Designing a minibinder against a Cenarchaeum SWIM zinc finger protein

A phenylalanine flanked by two arginines was the most distinctive residue of this site, which also held a proline, lysines, histidines and a polar loop. The target was a SWIM zinc finger family protein from an unclassified Cenarchaeum, possibly a single domain of it. All structures and binding outcomes below were calculated, and none was measured.

Target sequence: MNSREERGQAIAQRKNQIHRIDNTNYQANSQSSNKQYDIISIEYGWTCSCPDHRFRHVCCKHIHAVEISRKMREAVQKTVTIR

Starting minibinder, 87 residues: NEDDEEGEINEEDEIEFFRQLGRNGKKLSRRVRRLVESGKDPLLMRRYRRYLRRAIRVMEEDREEFDDPEFFEEDYKIAKELLKLLQ

This is the structural model for those sequences.
Amino acid sequence: MNSREERGQAIAQRKNQIHRIDNTNYQANSQSSNKQYDIISIEYGWTCSCPDHRFRHVCCKHIHAVEISRKMREAVQKTVTIR
Amino acid sequence: NEDDEEGEINEEDEIEFFRQLGRNGKKLSRRVRRLVESGKDPLLMRRYRRYLRRAIRVMEEDREEFDDPEFFEEDYKIAKELLKLLQ
């Protein structure tokens, strides 16, 4: 039922949960604690400092949220520059 | 003279230990039991004890960040048992 991608989409849609430092370096708020996780671009994709990624080495909900947030930001920028 | 270089080497080694626990916990368990039985490498035993304490802390504090509940039914139990052996 709940997937990492669906949870990532929910995080990306909430205000102020994803903080962009630059194109390769993001932070994501934990959804269960007051912690923040670092999401960093590497040669083969993204890493996240959260335990789901650290123990399973998978595309966690925070990585999905960053990817979605980047696409939303790009879409907004295209709309603004058209007009 | 504290040696923080072991901390950075330990960090990469710790990452692999966590992955082994989360993906191959039974194999890791057998390796740790052999280490304890031999008694020949007290520095490695001390290192593994530290890794297990940190892994358990992460599992307990960040339980809701894991998306597969069977992880805690098996891997958490293994970590707790191994820490007990290494005390």
């Amino acid at each position: 039922m709940n997937s990492r991608e669906e949870r990532g989409q929910a995080i990306a849609q909430r205000k102020n949960q994803i903080h962009r430092i630059d194109n390769t370096n993001y932070q994501a708020n934990s959804q269960s604690s007051n912690k923040q996780y670092d999401i960093i671009s590497i040669e083969y994709g993204w890493t996240c400092s959260c335990p789901d990624h650290r123990f399973r080495h998978v595309c966690c909900k925070h990585i999905h949220a960053v990817e979605i947030s980047r696409k939303m930001r790009e879409a907004v920028q295209k709309t603004v520059t058209i007009r | 003279n504290e040696d923080d270089e072991e901390g950075e080497i330990n960090e990469e080694d710790e990452i692999e230990f966590f992955r082994q626990l989360g993906r191959n916990g039974k194999k890791l368990s057998r390796r740790v039991r052999r280490l304890v039985e031999s008694g020949k490498d007290p520095l490695l035993m001390r290192r593994y004890r530290r890794y297990l304490r940190r892994a358990i802390r992460v599992m307990e504090e960040d339980r809701e960040e894991f998306d597969d509940p069977e992880f805690f039914e098996e891997d958490y139990k293994i970590a707790k048992e191994l820490l007990k052996l290494l005390q």

The starting design had no reliably predicted binding pose. A script chose the substitutions, building each variant on the current lead, meaning the best design up to that point.

The first variant, p.Ile15Glu, ranked far better than the start and became the current lead. The binder now took a defined pose, with Glu15 in its first helix forming a salt bridge to target Arg54. Isoleucine cannot pair with a charge, so the new carboxylate probably helped to locate that helix.

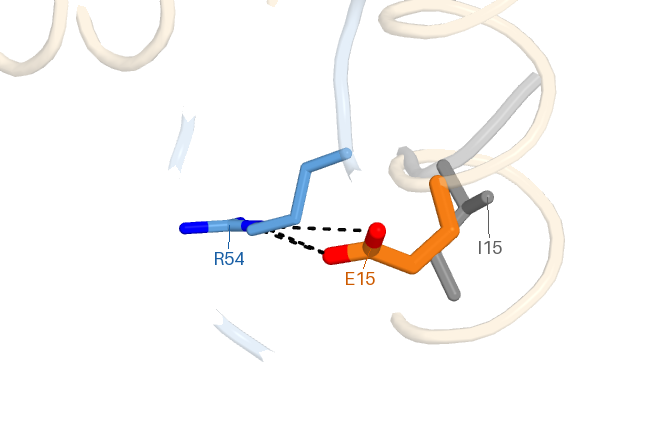
Binder p.Ile15Glu is shown with the old side chain in gray, the new one in orange and target Arg54 in blue. Throughout, dashed lines are the polar contacts of just the one model drawn; the text goes by what most predictions agree on, which may be fewer bonds.

With p.Gly22Glu, computed binding went down sharply. Binder Gly22, also in helix 1, had made a backbone hydrogen bond to target Arg56, and the variant had no dependable pose. That close approach may have left no room for a glutamate side chain.

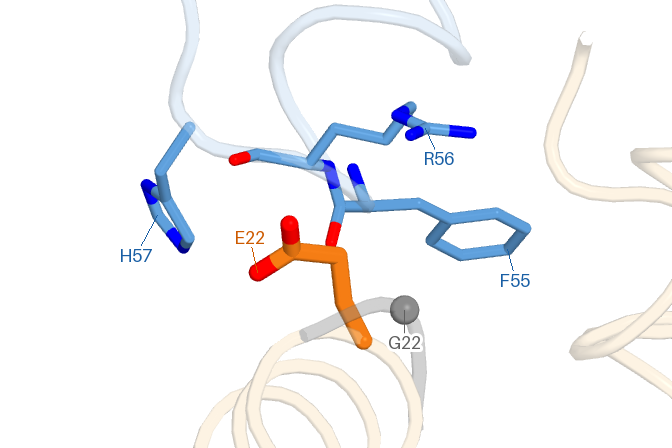
Binder p.Gly22Glu is shown beside target Phe55, Arg56 and His57.

The pair p.Arg23Lys/p.Ala55Gly ranked far lower. Binder Arg23 in helix 1 had rested against target Arg56 and His57, and binder Ala55 in helix 3 against target Phe55, but no convincing pose remained. Lysine lacks arginine's flat guanidinium group, while glycine removes a methyl group and tends to loosen helices, so either could have been responsible.

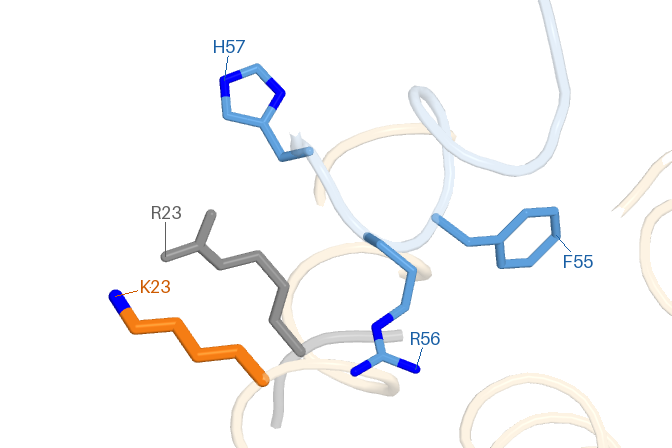
Binder p.Arg23Lys is overlaid on the earlier design's pose, with target Phe55, Arg56 and His57.

Next, p.Val58Ile ranked better and was carried forward. This helix 3 position lay against target Pro51 and Phe55 both before and after. The extra carbon plausibly filled the space beside those nonpolar rings more fully.

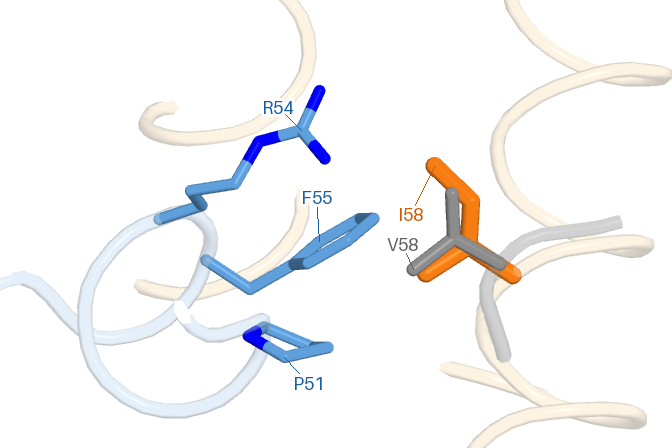
Binder p.Val58Ile is shown with target Pro51, Arg54 and Phe55.

For p.Phe66Val/p.Asp75Tyr, computed binding went up greatly, and both substitutions joined the current lead. In the binder loop after helix 3, Val66 still touched target Pro51 and Asp52 but no longer reached Phe55 as the phenylalanine had. In helix 4, Asp75 had made no lasting contact, whereas Tyr75 lay against target Phe55 and Arg56.

The interface shifted elsewhere too. Binder Asp62 gained packing against target Lys35 and Tyr37, and binder Glu65 gained target Ser30. Binder Ile58 and Glu65 both left target Pro51, and the hydrogen bond from binder Gly22 disappeared. An aromatic ring supplied from helix 4 instead of the loop may have let the binder seat better, but neither substitution was tested alone.

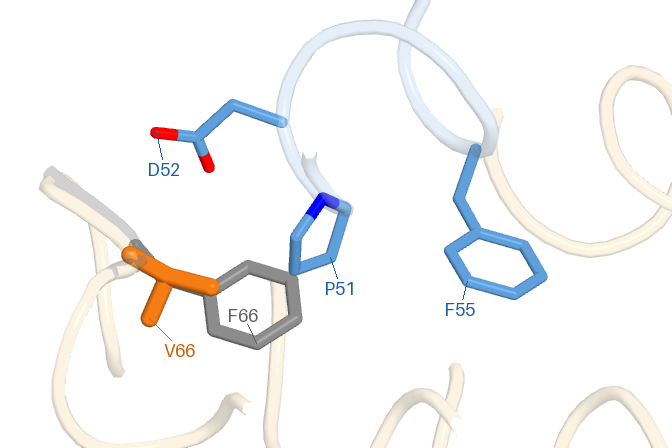
Binder p.Phe66Val is shown with target Pro51, Asp52 and Phe55.

The variant p.Glu15Asp ranked about the same, so Glu15 stayed. The shorter acid kept the salt bridge to target Arg54, and binder Glu14 formed another, although the binder's own Arg54 also came near that positive charge. Charge seemed to matter more than reach at position 15.

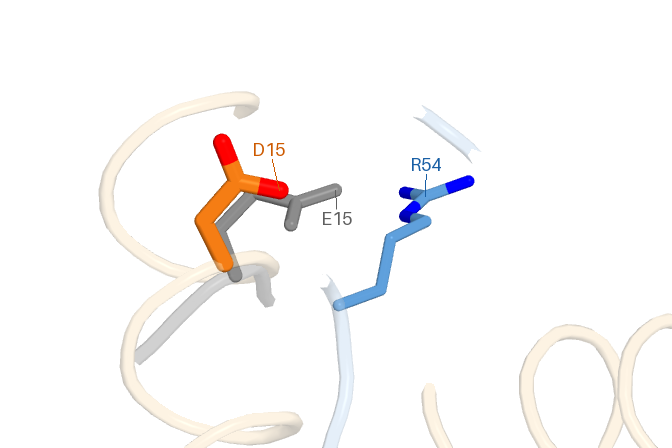
Binder p.Glu15Asp is shown next to target Arg54.

With p.Asp67Val, the design ranked far worse. In the binder loop, Asp67 had formed salt bridges with target Arg7 and Lys61, touched Arg4, and made a backbone hydrogen bond to Asp52 despite their like charges. Valine kept only packing against Arg4 and Arg7, and binder Val66 lost touch with target Asp52. The likely cost was leaving a basic cluster without its counter-charge.

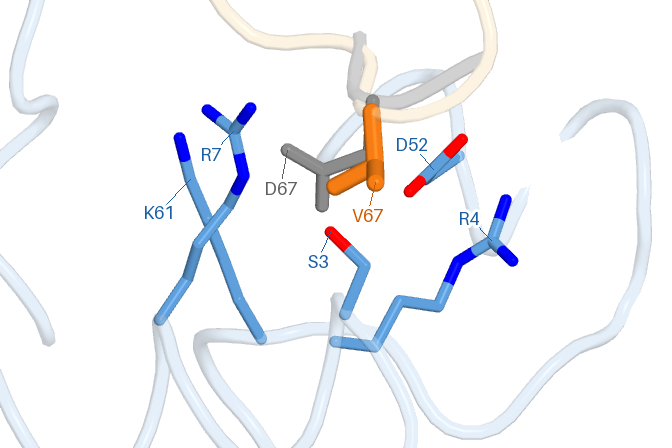
Binder p.Asp67Val is shown among target Ser3, Arg4, Arg7, Asp52 and Lys61.

Computed binding was essentially unchanged by p.Arg19Phe, which was not kept. Arg19 in binder helix 1 had leaned on target His57, and phenylalanine reached both His57 and Arg56. Any benefit may have been offset by new like-charge approaches, as binder Arg23, Arg54 and Asp68 neared target Arg56, Arg54 and Asp52, respectively.

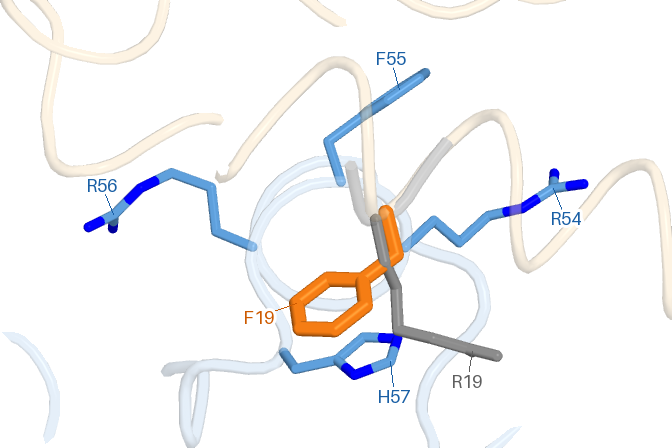
Binder p.Arg19Phe is shown with target Arg54, Phe55, Arg56 and His57.

The substitution p.Leu21Met ranked far lower. Leu21 in binder helix 1 had only grazed target Phe55, and methionine made no consistent contact. Binder Phe72 gained contacts with target Pro51, Asp52 and Phe55, while binder Phe18, Arg23 and Asp62 lost their packing against target Arg54, Arg56 and Lys35, respectively. The contacts of position 21 itself did not explain so large a drop, though the binder's helices may have rearranged.

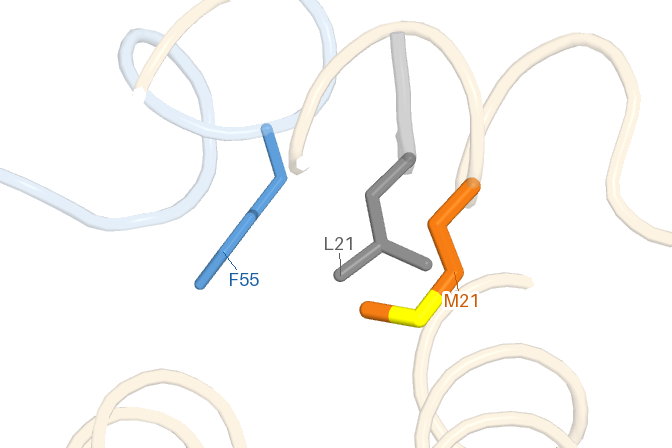
Binder p.Leu21Met is shown near target Phe55.

Computed binding fell steeply with p.Phe71Lys/p.Tyr75Asp, both in helix 4. Lys71 still lay against target Arg56, as Phe71 had, but brought a positive charge beside it. Asp75 traded the tyrosine's packing against target Phe55 and Arg56 for a salt bridge to Arg56. Binder Phe72 also picked up target Pro51, and binder Asp68 lost its bridge to target Arg4. Repulsion, lost aromatic packing or both apparently outweighed the new ion pair.

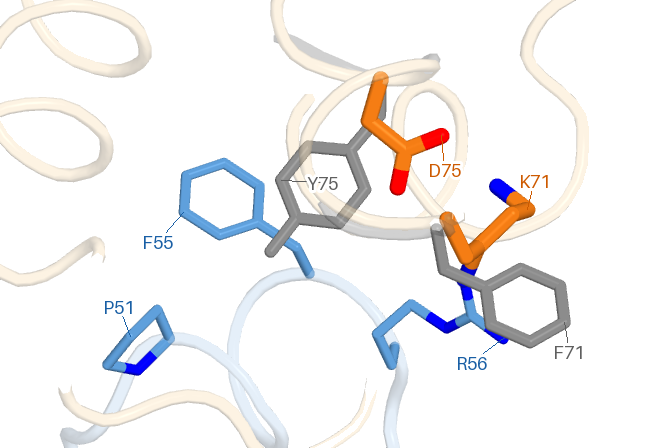
Binder p.Phe71Lys/p.Tyr75Asp is shown with target Pro51, Phe55 and Arg56.

The variant p.Glu15Lys/p.Leu21Arg ranked far worse and could not be placed reliably on the target. It reversed the charge that had paired with target Arg54 and put another positive charge where leucine had brushed target Phe55. Earlier results made both changes plausible causes.

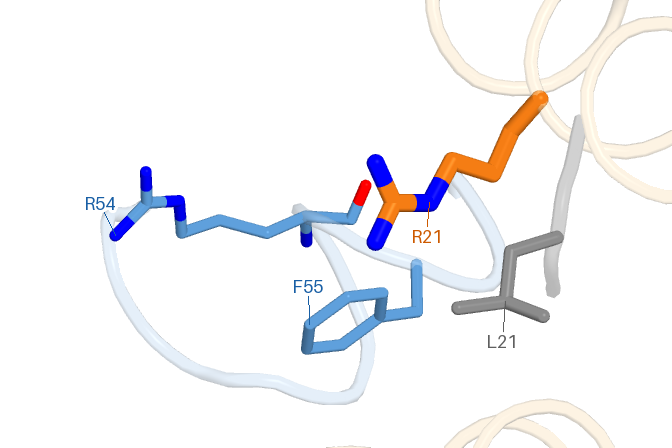
Binder p.Leu21Arg is overlaid on the earlier design's pose, with target Arg54 and Phe55.

With p.Arg23Asp/p.Asp67Lys, computed binding dropped a long way, and the pose became uncertain. Binder Arg23 had lain along target Arg56 and hydrogen bonded to its backbone, a donor role that aspartate's side chain is poorly suited to. Lysine at binder position 67 would have faced target Arg7 and Lys61, the former partners of the acid. The two effects could not be separated.

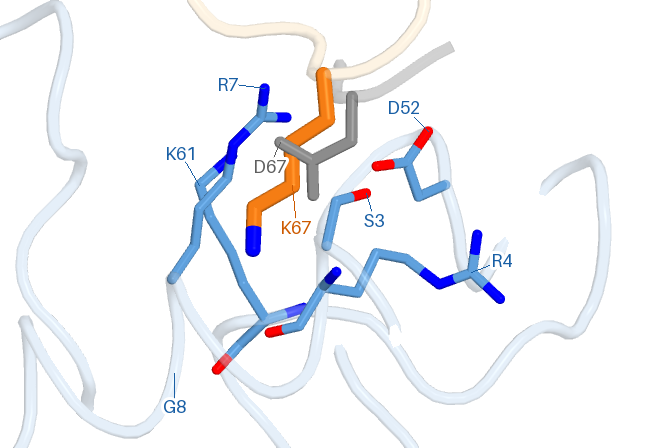
Binder p.Asp67Lys is overlaid on the earlier design's pose, near target Arg4, Arg7, Asp52 and Lys61.

The variant p.Phe71Tyr ranked about level with the current lead and was set aside. Either ring rested on target Arg56, so the hydroxyl seemed to add little. The salt bridge from binder Asp68 to target Arg4 was lost without evident cost.

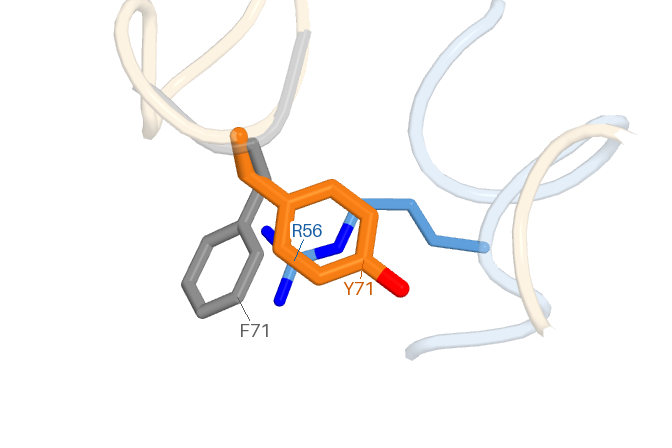
Binder p.Phe71Tyr is shown beside target Arg56.

The combination p.Phe18Val/p.Val66Trp ranked far lower and gave no trustworthy pose. Phe18 in binder helix 1 had covered target Arg54 and Phe55, and binder Val66 had sat against target Pro51 and Asp52. Valine may have been too short or too poor a helix former at 18, or tryptophan too bulky at 66.

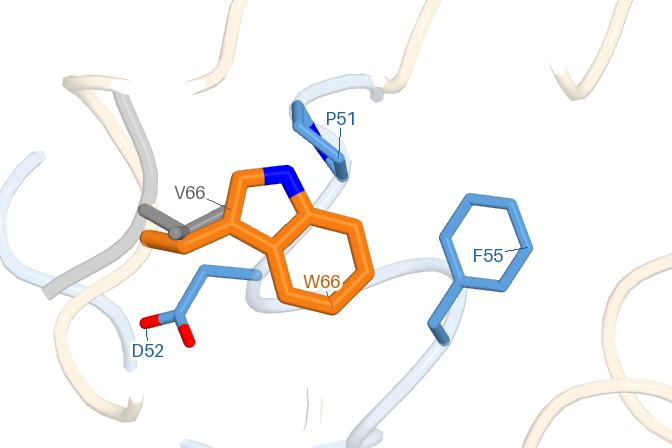
Binder p.Val66Trp is shown with target Pro51, Asp52 and Phe55.

For p.Glu61Asn/p.Val66Arg, computed binding went down heavily. Glu61 in binder helix 3 had formed a salt bridge with target Lys35, whereas asparagine only skimmed Ser32 and Lys35. Binder Arg66 exchanged the packing against target Pro51 and Asp52 for a backbone hydrogen bond to Arg7. Its neighbors also lost contacts: Glu65 with target Tyr37 and His62, and Asp67 its hydrogen bond to target Asp52. Binder Gly22 and Ile58 regained target Arg56 and Pro51, respectively, but this apparently did not make up for the missing bridge and disturbed loop.

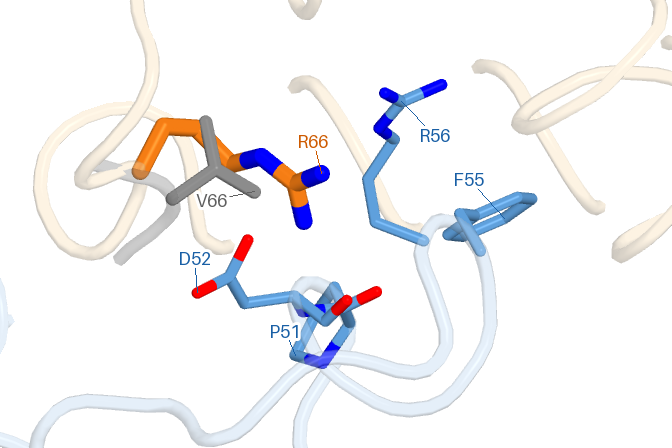
Binder p.Val66Arg is shown with target Pro51, Asp52, Phe55 and Arg56.

The pair p.Phe18Leu/p.Phe71Ser left the ranking much as it was and was not adopted. Binder Leu18 kept target Phe55 but lost Arg54, and binder Ser71 hydrogen bonded to target Arg56 in place of ring packing. Binder Leu21 settled against target Phe55 and Gly22 recovered its hydrogen bond, while Asp68 lost its bridges to target Arg4 and Arg56. Neither ring appeared essential, at least in this combination.

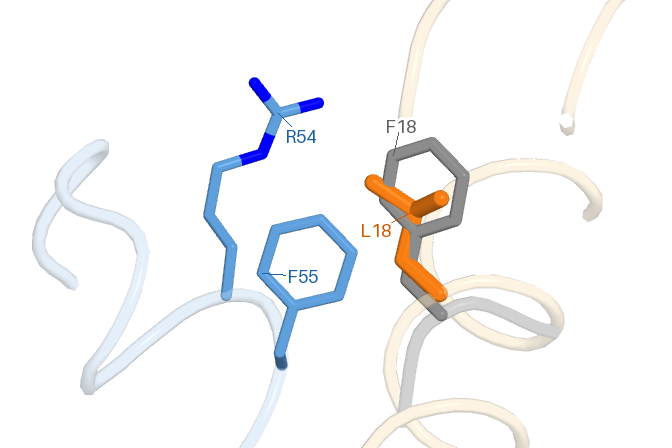
Binder p.Phe18Leu is shown with target Arg54 and Phe55.

With p.Glu65Ser, the design ranked far worse. Glu65, at the end of binder helix 3, had hydrogen bonded to target Ser30, Ser32 and His62 and to the backbone of Gln31 and Ser32. It had also formed a salt bridge with target Lys61 and rested against Tyr37. Serine made only glancing contacts, presumably lacking both the reach and the charge for this polar pocket.

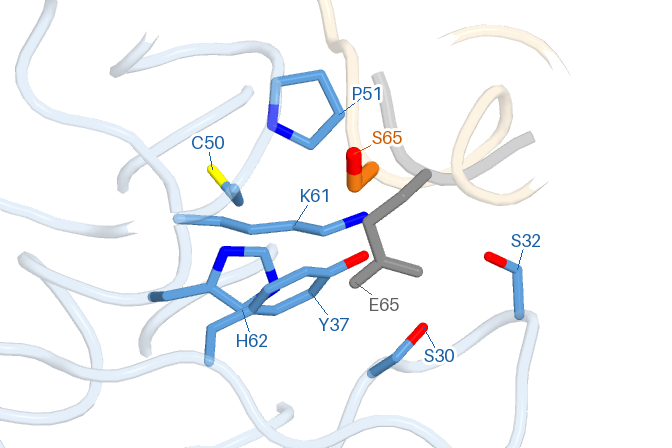
Binder p.Glu65Ser is shown among target Ser30, Ser32, Tyr37, Pro51, Lys61 and His62.

The best design overall was p.Ile15Glu/p.Val58Ile/p.Phe66Val/p.Asp75Tyr, which ranked far better than the start and had a confidently predicted interface.

Final sequence: NEDDEEGEINEEDEEEFFRQLGRNGKKLSRRVRRLVESGKDPLLMRRYRRYLRRAIRIMEEDREEVDDPEFFEEYYKIAKELLKLLQ

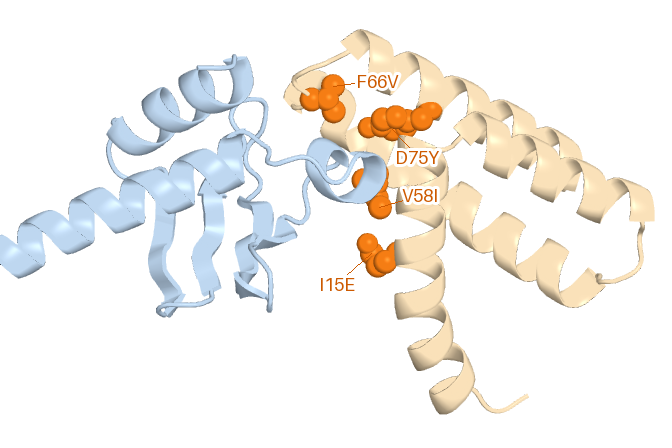
The whole final complex is shown with the target in pale blue, the binder in pale orange and the side chains that differ from the start as orange spheres.

Against this target, the predictions favored well-placed acids around a nonpolar patch. The clearest preferences were binder Glu65 for the pocket of target Ser30, Ser32, Lys61 and His62, binder Asp67 for target Arg7 and Lys61, and either acid at binder position 15 for target Arg54. Binder Glu61 and Asp62 paired with target Lys35 but were not tested alone, and the bridges from binder Asp68 looked dispensable.

Target Phe55 was covered by binder Phe18, Ala55, Ile58, Met59 and Tyr75. In that region the predictions favored isoleucine over valine at binder position 58, and Val66 together with Tyr75. The binder tolerated phenylalanine at 19, tyrosine at 71, and Leu18 with Ser71. The predictions argued against removing the acids at 65 or 67, putting glutamate in place of Gly22, or swapping Leu21 for methionine. On the weaker evidence of paired substitutions, they also favored keeping Arg23 and Ala55, and avoiding bulky residues at 66 and positive charges at 15, 21, 67 or 71.